The target is a probable thymidylate kinase from Archaea.

Target sequence: MRAGFVTFEGIDGAGKTTVSRLVLQILRSRGIPAVLTAEPTPGWTGDAVRRSYADDVGPVAESFLFLADRATHLPEIRAHLEAGRVVLCDRYADSTYAYQGVRLAGVVRDPMGFLERVSAPWLLPPDLTVLVRIDPEEGLRRIQDRAGKVRFEDLAFLRRVSKNYAVLARRKGFVVLDGRDPPPEVAARAVAAIEKALTRSTRRGPRARGGTGRGTRARRP

Starting sequence of the 67-residue minibinder: SKEAAYADVFSELKNAARENVKNPRKRQALLDELQRASSEPTIAGKARFFMSDFDAWYDLFEAAAAE

Here is the predicted structure of the unmutated complex.
Amino acid sequence: MRAGFVTFEGIDGAGKTTVSRLVLQILRSRGIPAVLTAEPTPGWTGDAVRRSYADDVGPVAESFLFLADRATHLPEIRAHLEAGRVVLCDRYADSTYAYQGVRLAGVVRDPMGFLERVSAPWLLPPDLTVLVRIDPEEGLRRIQDRAGKVRFEDLAFLRRVSKNYAVLARRKGFVVLDGRDPPPEVAARAVAAIEKALTRSTRRGPRARGGTGRGTRARRP
Amino acid sequence: SKEAAYADVFSELKNAARENVKNPRKRQALLDELQRASSEPTIAGKARFFMSDFDAWYDLFEAAAAE
């Protein structure tokens, strides 16, 4: 298995965090070097994202805070990949497209397309995205059982987020897993998908040319 | 089979605790909880650990492994 960048996505309550933790341990137990990271990051840019939830800075500012935090995360991800590690990431760019795509509705034209276009020049695309899918009602029920009362507006929001994930999941590089299945079964399928994605030939090119652009006389436009 | 998938996952978690937790008391506490959960007689009983207890178990594992 080669180094590769794998992301885990899903609405709140889908179980993606539990699944990504199990996947990390399964890979490590098989002698595969792997790390688990997450967004928002633990640094000050991730703190700014978390503060934006409380301060209600508006959906445009909120979206750019997510993008800024992601941009600070990329050097760490690249360093792990260069060290030959599988990088597992709990939420990444597709979380912003799905969630902030809803938040930006009526604020910008084509909200997911906007966020994707702004991200494309600098984004590190994942080799595989694991979407852990669950019905929004079930996801909120799981959250209510752990955190208490949930507002009705939260269900309407998560339904729209879930629809955005369905659109994103039609793209190349997604595997969709059923979050109603027990986490060990979901994790086993995720590991199988990761092995399939990272043991096949890829067009990504050599890691030495990943973000550096070094070369002998080779042209780089 | 589902039985084999659960057995495999519990075995892999036990291996992670053995390999990464140096403190023997903390390592044994983590292993004991996995043994209790894996000994549940039904798939639903085993699954309950992952639905209810695993994230807390994992937090303790990570803290112990970082020592």

The site is mostly helical. One side runs from Thr17 to Ser29, where nonpolar Leu22 and Ile26 lie among polar Thr18, Arg21 and Gln25. The other comprises Pro182, in a loop, and the helical Pro183, Pro184, Glu185 and Ala188, with Arg142 nearby. The binder covers this surface with helices 1 and 3.

All structures and changes in binding described here are computed, not measured. Each design is made from and compared with the reference, the best sequence up to that point.

## Design 1: Y58Q

Y58Q, in helix 3, has a strongly negative predicted effect. The binder's Tyr58 lies against target Arg21 and Gln25 and hydrogen-bonds to the latter. Glutamine still touches both but has neither that bond nor the ring, whose broad face probably supports these long side chains better.

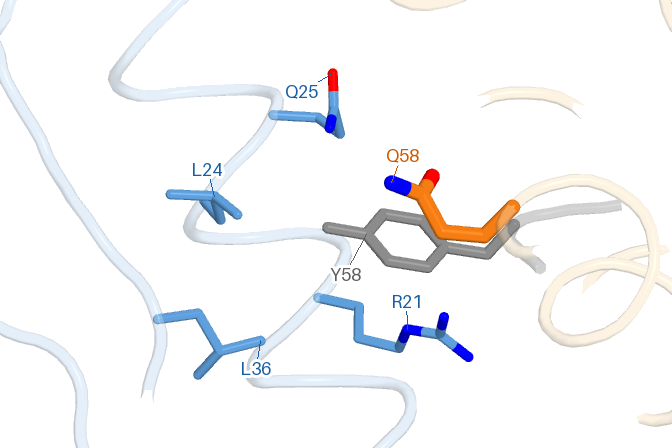
Y58Q beside target Arg21, Leu24 and Gln25, with the old side chain gray, the new one orange and target residues blue. Here and below, any dashes link polar atoms that lie close in one sampled model; the text counts only contacts that most of the models share.

## Design 2: N15M/D59W

With N15M/D59W, the modelled interface deteriorates sharply. In helix 1, Met15 only grazes target Ser29, where Asn15 had no lasting contact. In helix 3, Trp59 gives up the aspartate's salt bridge to target Arg21 and finds no replacement, while neighbouring Tyr58 stops packing against target Gln25. The bulky indole may disturb this patch, but neither mutation is tested alone.

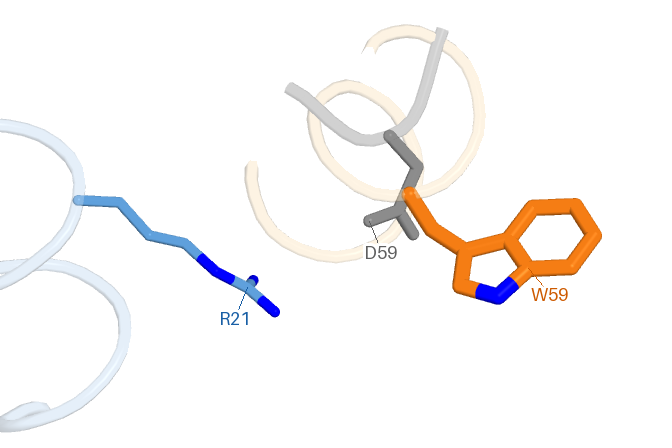
D59W and the target's Arg21.

## Design 3: Y58Q/D59W

Combining Y58Q and D59W is also strongly negative in the prediction. The binder cannot be placed reliably, so its new contacts are unknown. Both original side chains engage target Arg21, and replacing them together plausibly leaves this part of helix 3 poorly anchored.

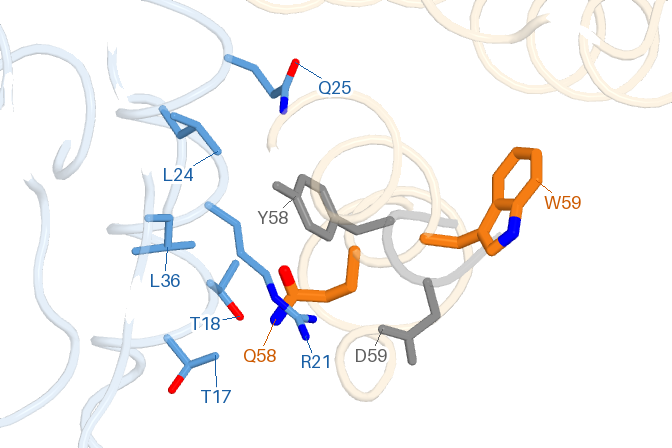
Y58Q/D59W laid onto the reference pose, near target Thr18, Arg21, Leu24 and Gln25.

## Design 4: Y6F/A47L

Y6F/A47L makes the modelled interface much worse. Tyr6, in helix 1, rests on target Pro182 and Pro184, whereas Phe6 has no stable partner. Position 47, in helix 3, has none before or after. The binder shifts, separating its Lys2, Glu12 and Phe50 from target Glu185, Ser29 and Pro183, respectively. Either the missing hydroxyl or the leucine's added bulk could be responsible.

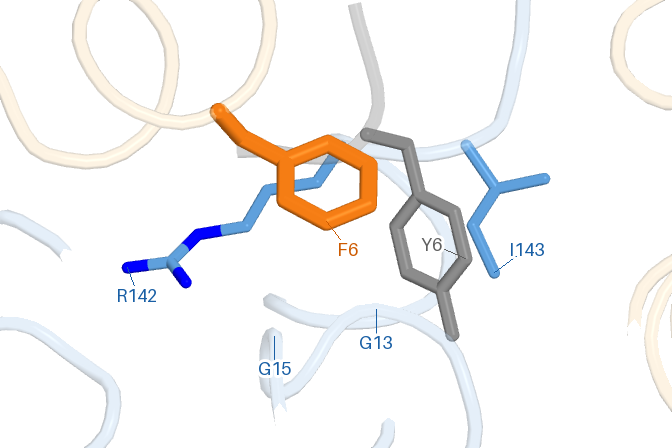
Y6F with the old binder laid onto the new pose, near target Gly13, Gly15, Arg142 and Ile143.

## Design 5: Y6H/N15T

The predicted effect of Y6H/N15T, both in helix 1, is positive, and this design becomes the reference. His6 keeps a ring against target Pro182 and Pro184, and Thr15, like the asparagine, makes no persistent contact. The binder's Ala5 now meets target Glu185. These small differences do not clearly explain the gain or assign it to either mutation.

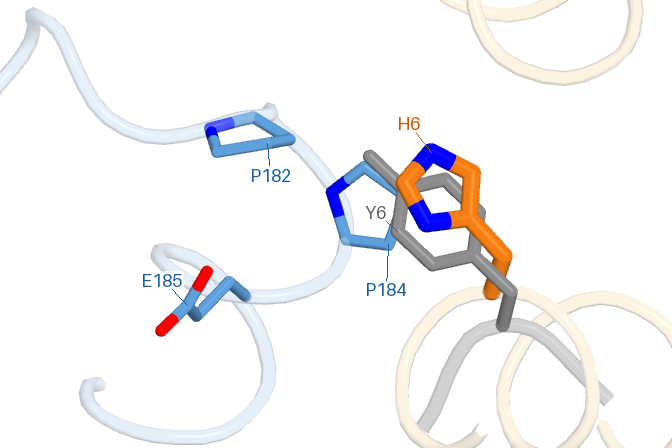
Y6H with target Pro182, Pro184 and Glu185.

## Design 6: F54V/F61Q

The modelled interface deteriorates greatly with F54V/F61Q, in helix 3. In the reference, Phe54 spans target Thr18, Arg21 and Leu22, and Phe61 leans on target Gln25. The variant has no dependable pose. A short, branched valine probably cannot fill the space of the Phe54 ring, though the two losses are not separated here.

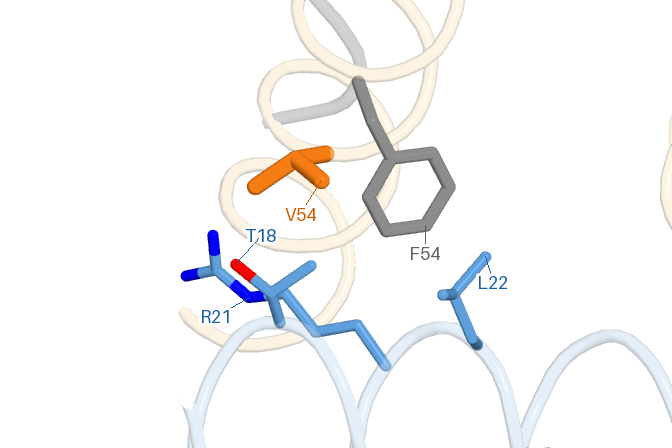
F54V laid onto the reference pose, with target Thr18, Arg21 and Leu22.

## Design 7: A5L

A5L improves the modelled interface and is carried forward. Near the start of helix 1, Ala5 reaches only target Glu185, while leucine also reaches Pro184 and Ala188. The gain belongs to this single mutation, and likely comes from a longer side chain covering surface that a methyl group leaves open.

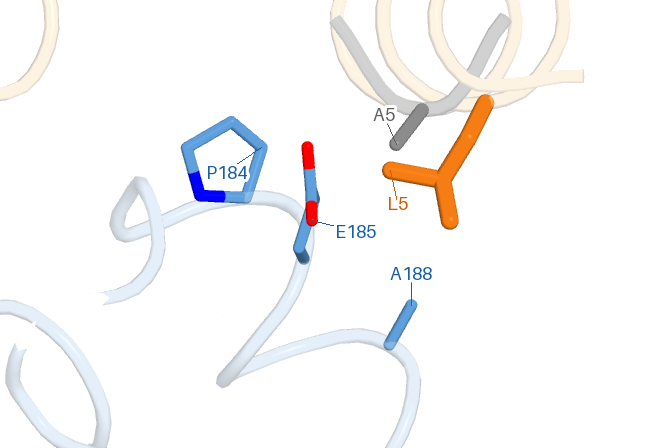
A5L beside target Pro184, Glu185 and Ala188.

## Design 8: M51W/F61T

M51W/F61T, in helix 3, is about neutral in the prediction and is not kept. Met51 touches target Pro183, and tryptophan extends that contact to Arg142, Asp181 and Pro182. Thr61 loses the phenylalanine's contact with target Gln25, which the binder's Ala16 and Glu62 now engage, and binder Asp59 pairs with target Arg21. Gains and losses may cancel, or neither position may matter much.

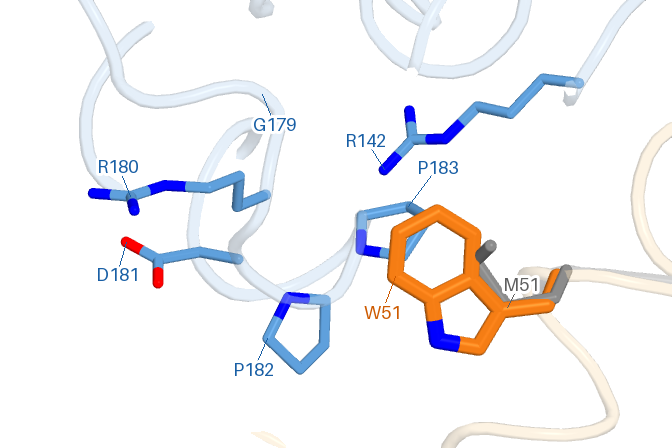
M51W among target Arg142, Asp181, Pro182 and Pro183.

## Design 9: H6Y/E12I

H6Y/E12I has a positive predicted effect, and both helix 1 mutations enter the reference. The restored Tyr6 keeps the histidine's contact with target Pro184 and adds packing and a hydrogen bond to Glu185. Ile12 gives up the glutamate's salt bridge to target Arg30, stays on Ile26 and Ser29, and gains Gln25. A branched hydrocarbon plausibly suits the surface around Ile26, but its contribution is not isolated.

Elsewhere, binder Ala47 meets target Pro182, and binder Asp55 and Tyr58 gain hydrogen bonds to target Arg21 and Gln25, respectively. Some packing by the binder's Val9, Thr15 and Tyr58 is lost.

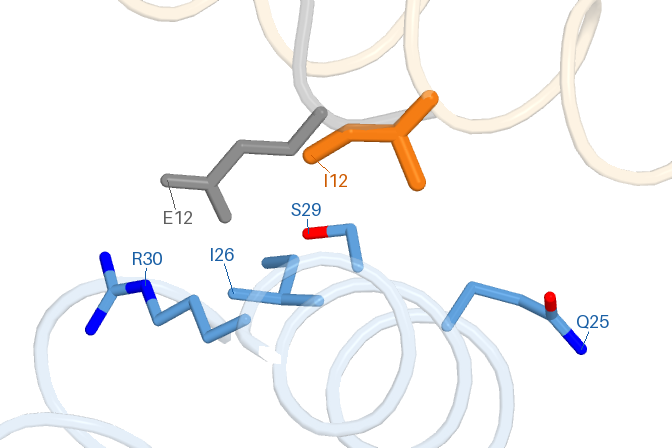
E12I with target Gln25, Ile26, Ser29 and Arg30.

## Design 10: M51D/D59Q

The modelled interface holds level with M51D/D59Q, so the reference stays. In helix 3, the packing of Met51 on target Pro183 and the salt bridge from Asp59 to target Arg21 both dwindle to glancing contacts. Binder Leu5 also leaves target Pro184, and binder Asp55 loses its backbone hydrogen bond with Arg21. The Asp59 salt bridge thus seems dispensable, suggesting that its loss alone does not explain design 2.

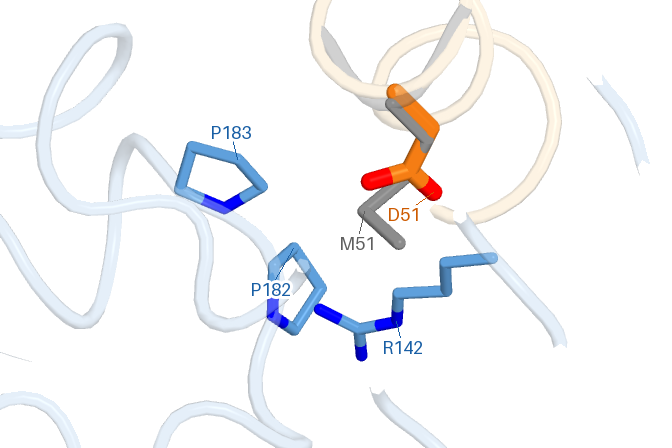
M51D near target Arg142, Pro182 and Pro183.

## Design 11: K2R/L5N

K2R/L5N, in helix 1, makes little predicted difference and is not adopted. Arg2 preserves the lysine's salt bridge to target Glu185, though not its packing. Asn5 trades the leucine's contacts with target Pro184, Glu185 and Ala188 for a hydrogen bond to the Pro184 backbone. A polar contact may therefore be able to stand in for nonpolar coverage here.

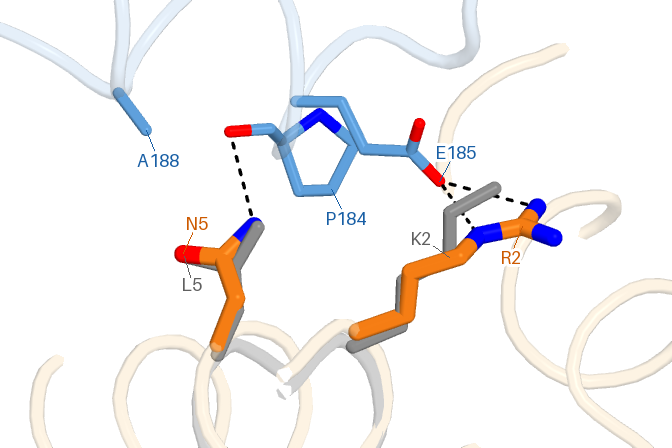
K2R/L5N beside target Pro184, Glu185 and Ala188.

## Design 12: A16I/F54A

For A16I/F54A, the predicted effect is large and negative. In helix 1, Ile16 settles on target Gln25, which alanine only brushed. In helix 3, Ala54 loses the ring's hold on target Thr18, Arg21 and Leu22. The binder's Leu13 and Phe50 also come away from Leu22, and new contacts from its Val9 and Met51 to the target prolines do not compensate. Together with design 6, this points to Phe54 as an anchor, although each design carries a second mutation.

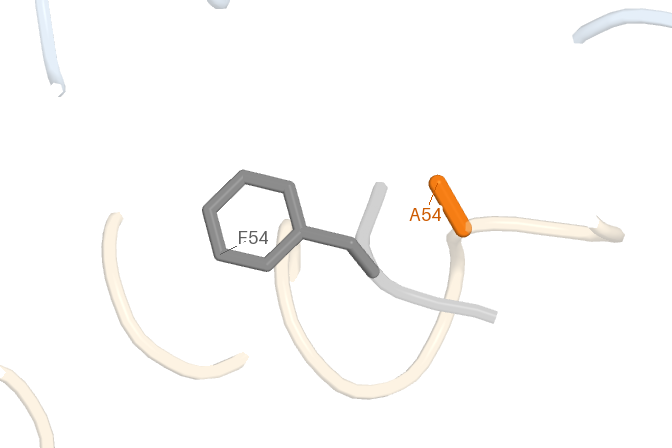
F54A with the old binder laid onto the new pose and no target residue close enough to draw.

## Design 13: Y58F

Y58F leaves the modelled interface about as good as before, and the reference keeps tyrosine. Phenylalanine lies against target Arg21 and Gln25 without the hydrogen bond to Gln25, and binder Asp55 gains packing on target Thr18. Glutamine lost the same bond in design 1 and fared far worse, so the aromatic ring appears to be what counts.

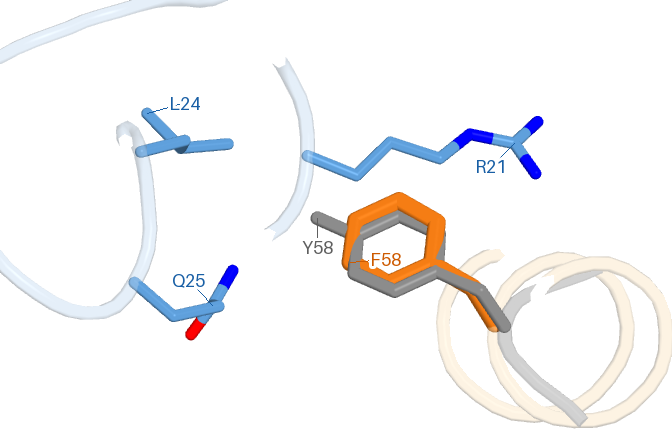
Y58F against target Arg21, Leu24 and Gln25.

## Design 14: D55E

The predicted effect of D55E, in helix 3, is roughly neutral, and it is not retained. Like aspartate, Glu55 hydrogen-bonds to target Thr18 and forms a salt bridge with Arg21. It also packs against both, and a backbone hydrogen bond with Thr18 replaces the one with Arg21. Binder Glu62 now pairs with that arginine too. A carboxylate seems to serve at either length.

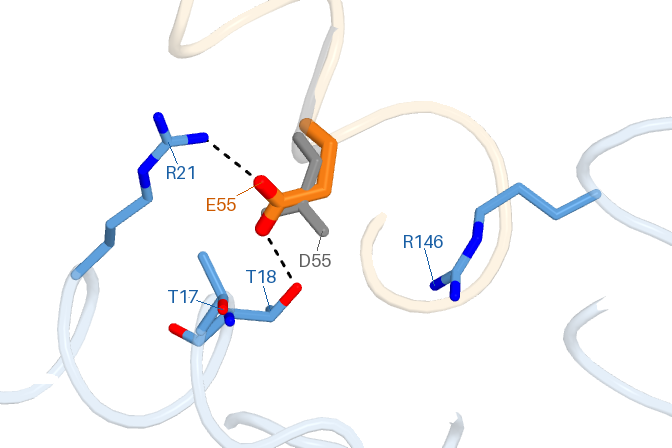
D55E with target Thr17, Thr18, Arg21 and Arg146.

## Design 15: Y58F/A65I

Y58F/A65I brings no appreciable predicted change, leaving the reference in place. Phe58 again covers target Arg21 and Gln25 without the hydrogen bond. Position 65, at the end of helix 3, makes no regular target contact as either residue, so the added bulk probably goes unused. Binder Asp55 gains packing on target Thr18, while binder Leu13 loses target Leu22.

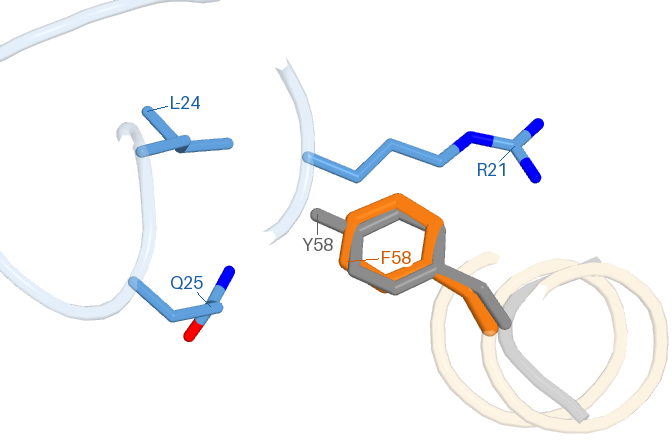
Y58F in this design, with target Arg21, Leu24 and Gln25.

## What the target wants

The best sequence overall is design 9, whose interface is confidently modelled and predicted to be far better than that of the start. It carries A5L/E12I/N15T, with position 6 back at tyrosine.

Final sequence: SKEALYADVFSILKTAARENVKNPRKRQALLDELQRASSEPTIAGKARFFMSDFDAWYDLFEAAAAE

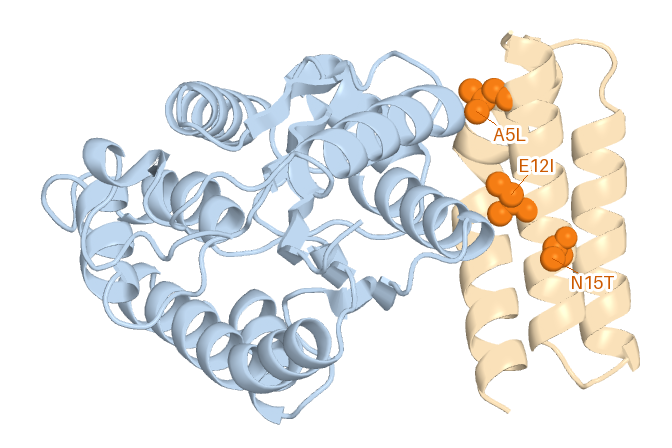
The final complex, with the target pale blue, the binder pale orange and side chains that differ from the start as orange spheres.

On helix 3, the predictions favor aromatic rings: phenylalanine at binder position 54 over target Thr18, Arg21 and Leu22, and tyrosine or phenylalanine at 58 over target Arg21 and Gln25. Between them, either acidic residue at 55 pairs with Arg21. The binder's Leu13 and Phe50 complete the cover of Leu22, though neither is varied.

On helix 1, they favor leucine over alanine at position 5, beside target Pro184, and tolerate a hydrogen-bonding asparagine there alongside K2R. They also favor Tyr6 and Ile12 as a pair, facing target Glu185 and Ile26, respectively.

Binder positions 51, 59, 61 and 65 look more permissive, and extra contacts do not by themselves improve predicted binding. The changes to avoid are small side chains at 54, loss of the ring at 58, tryptophan at 59 and the Y6F/A47L combination, of which only the change at 58 is tested alone.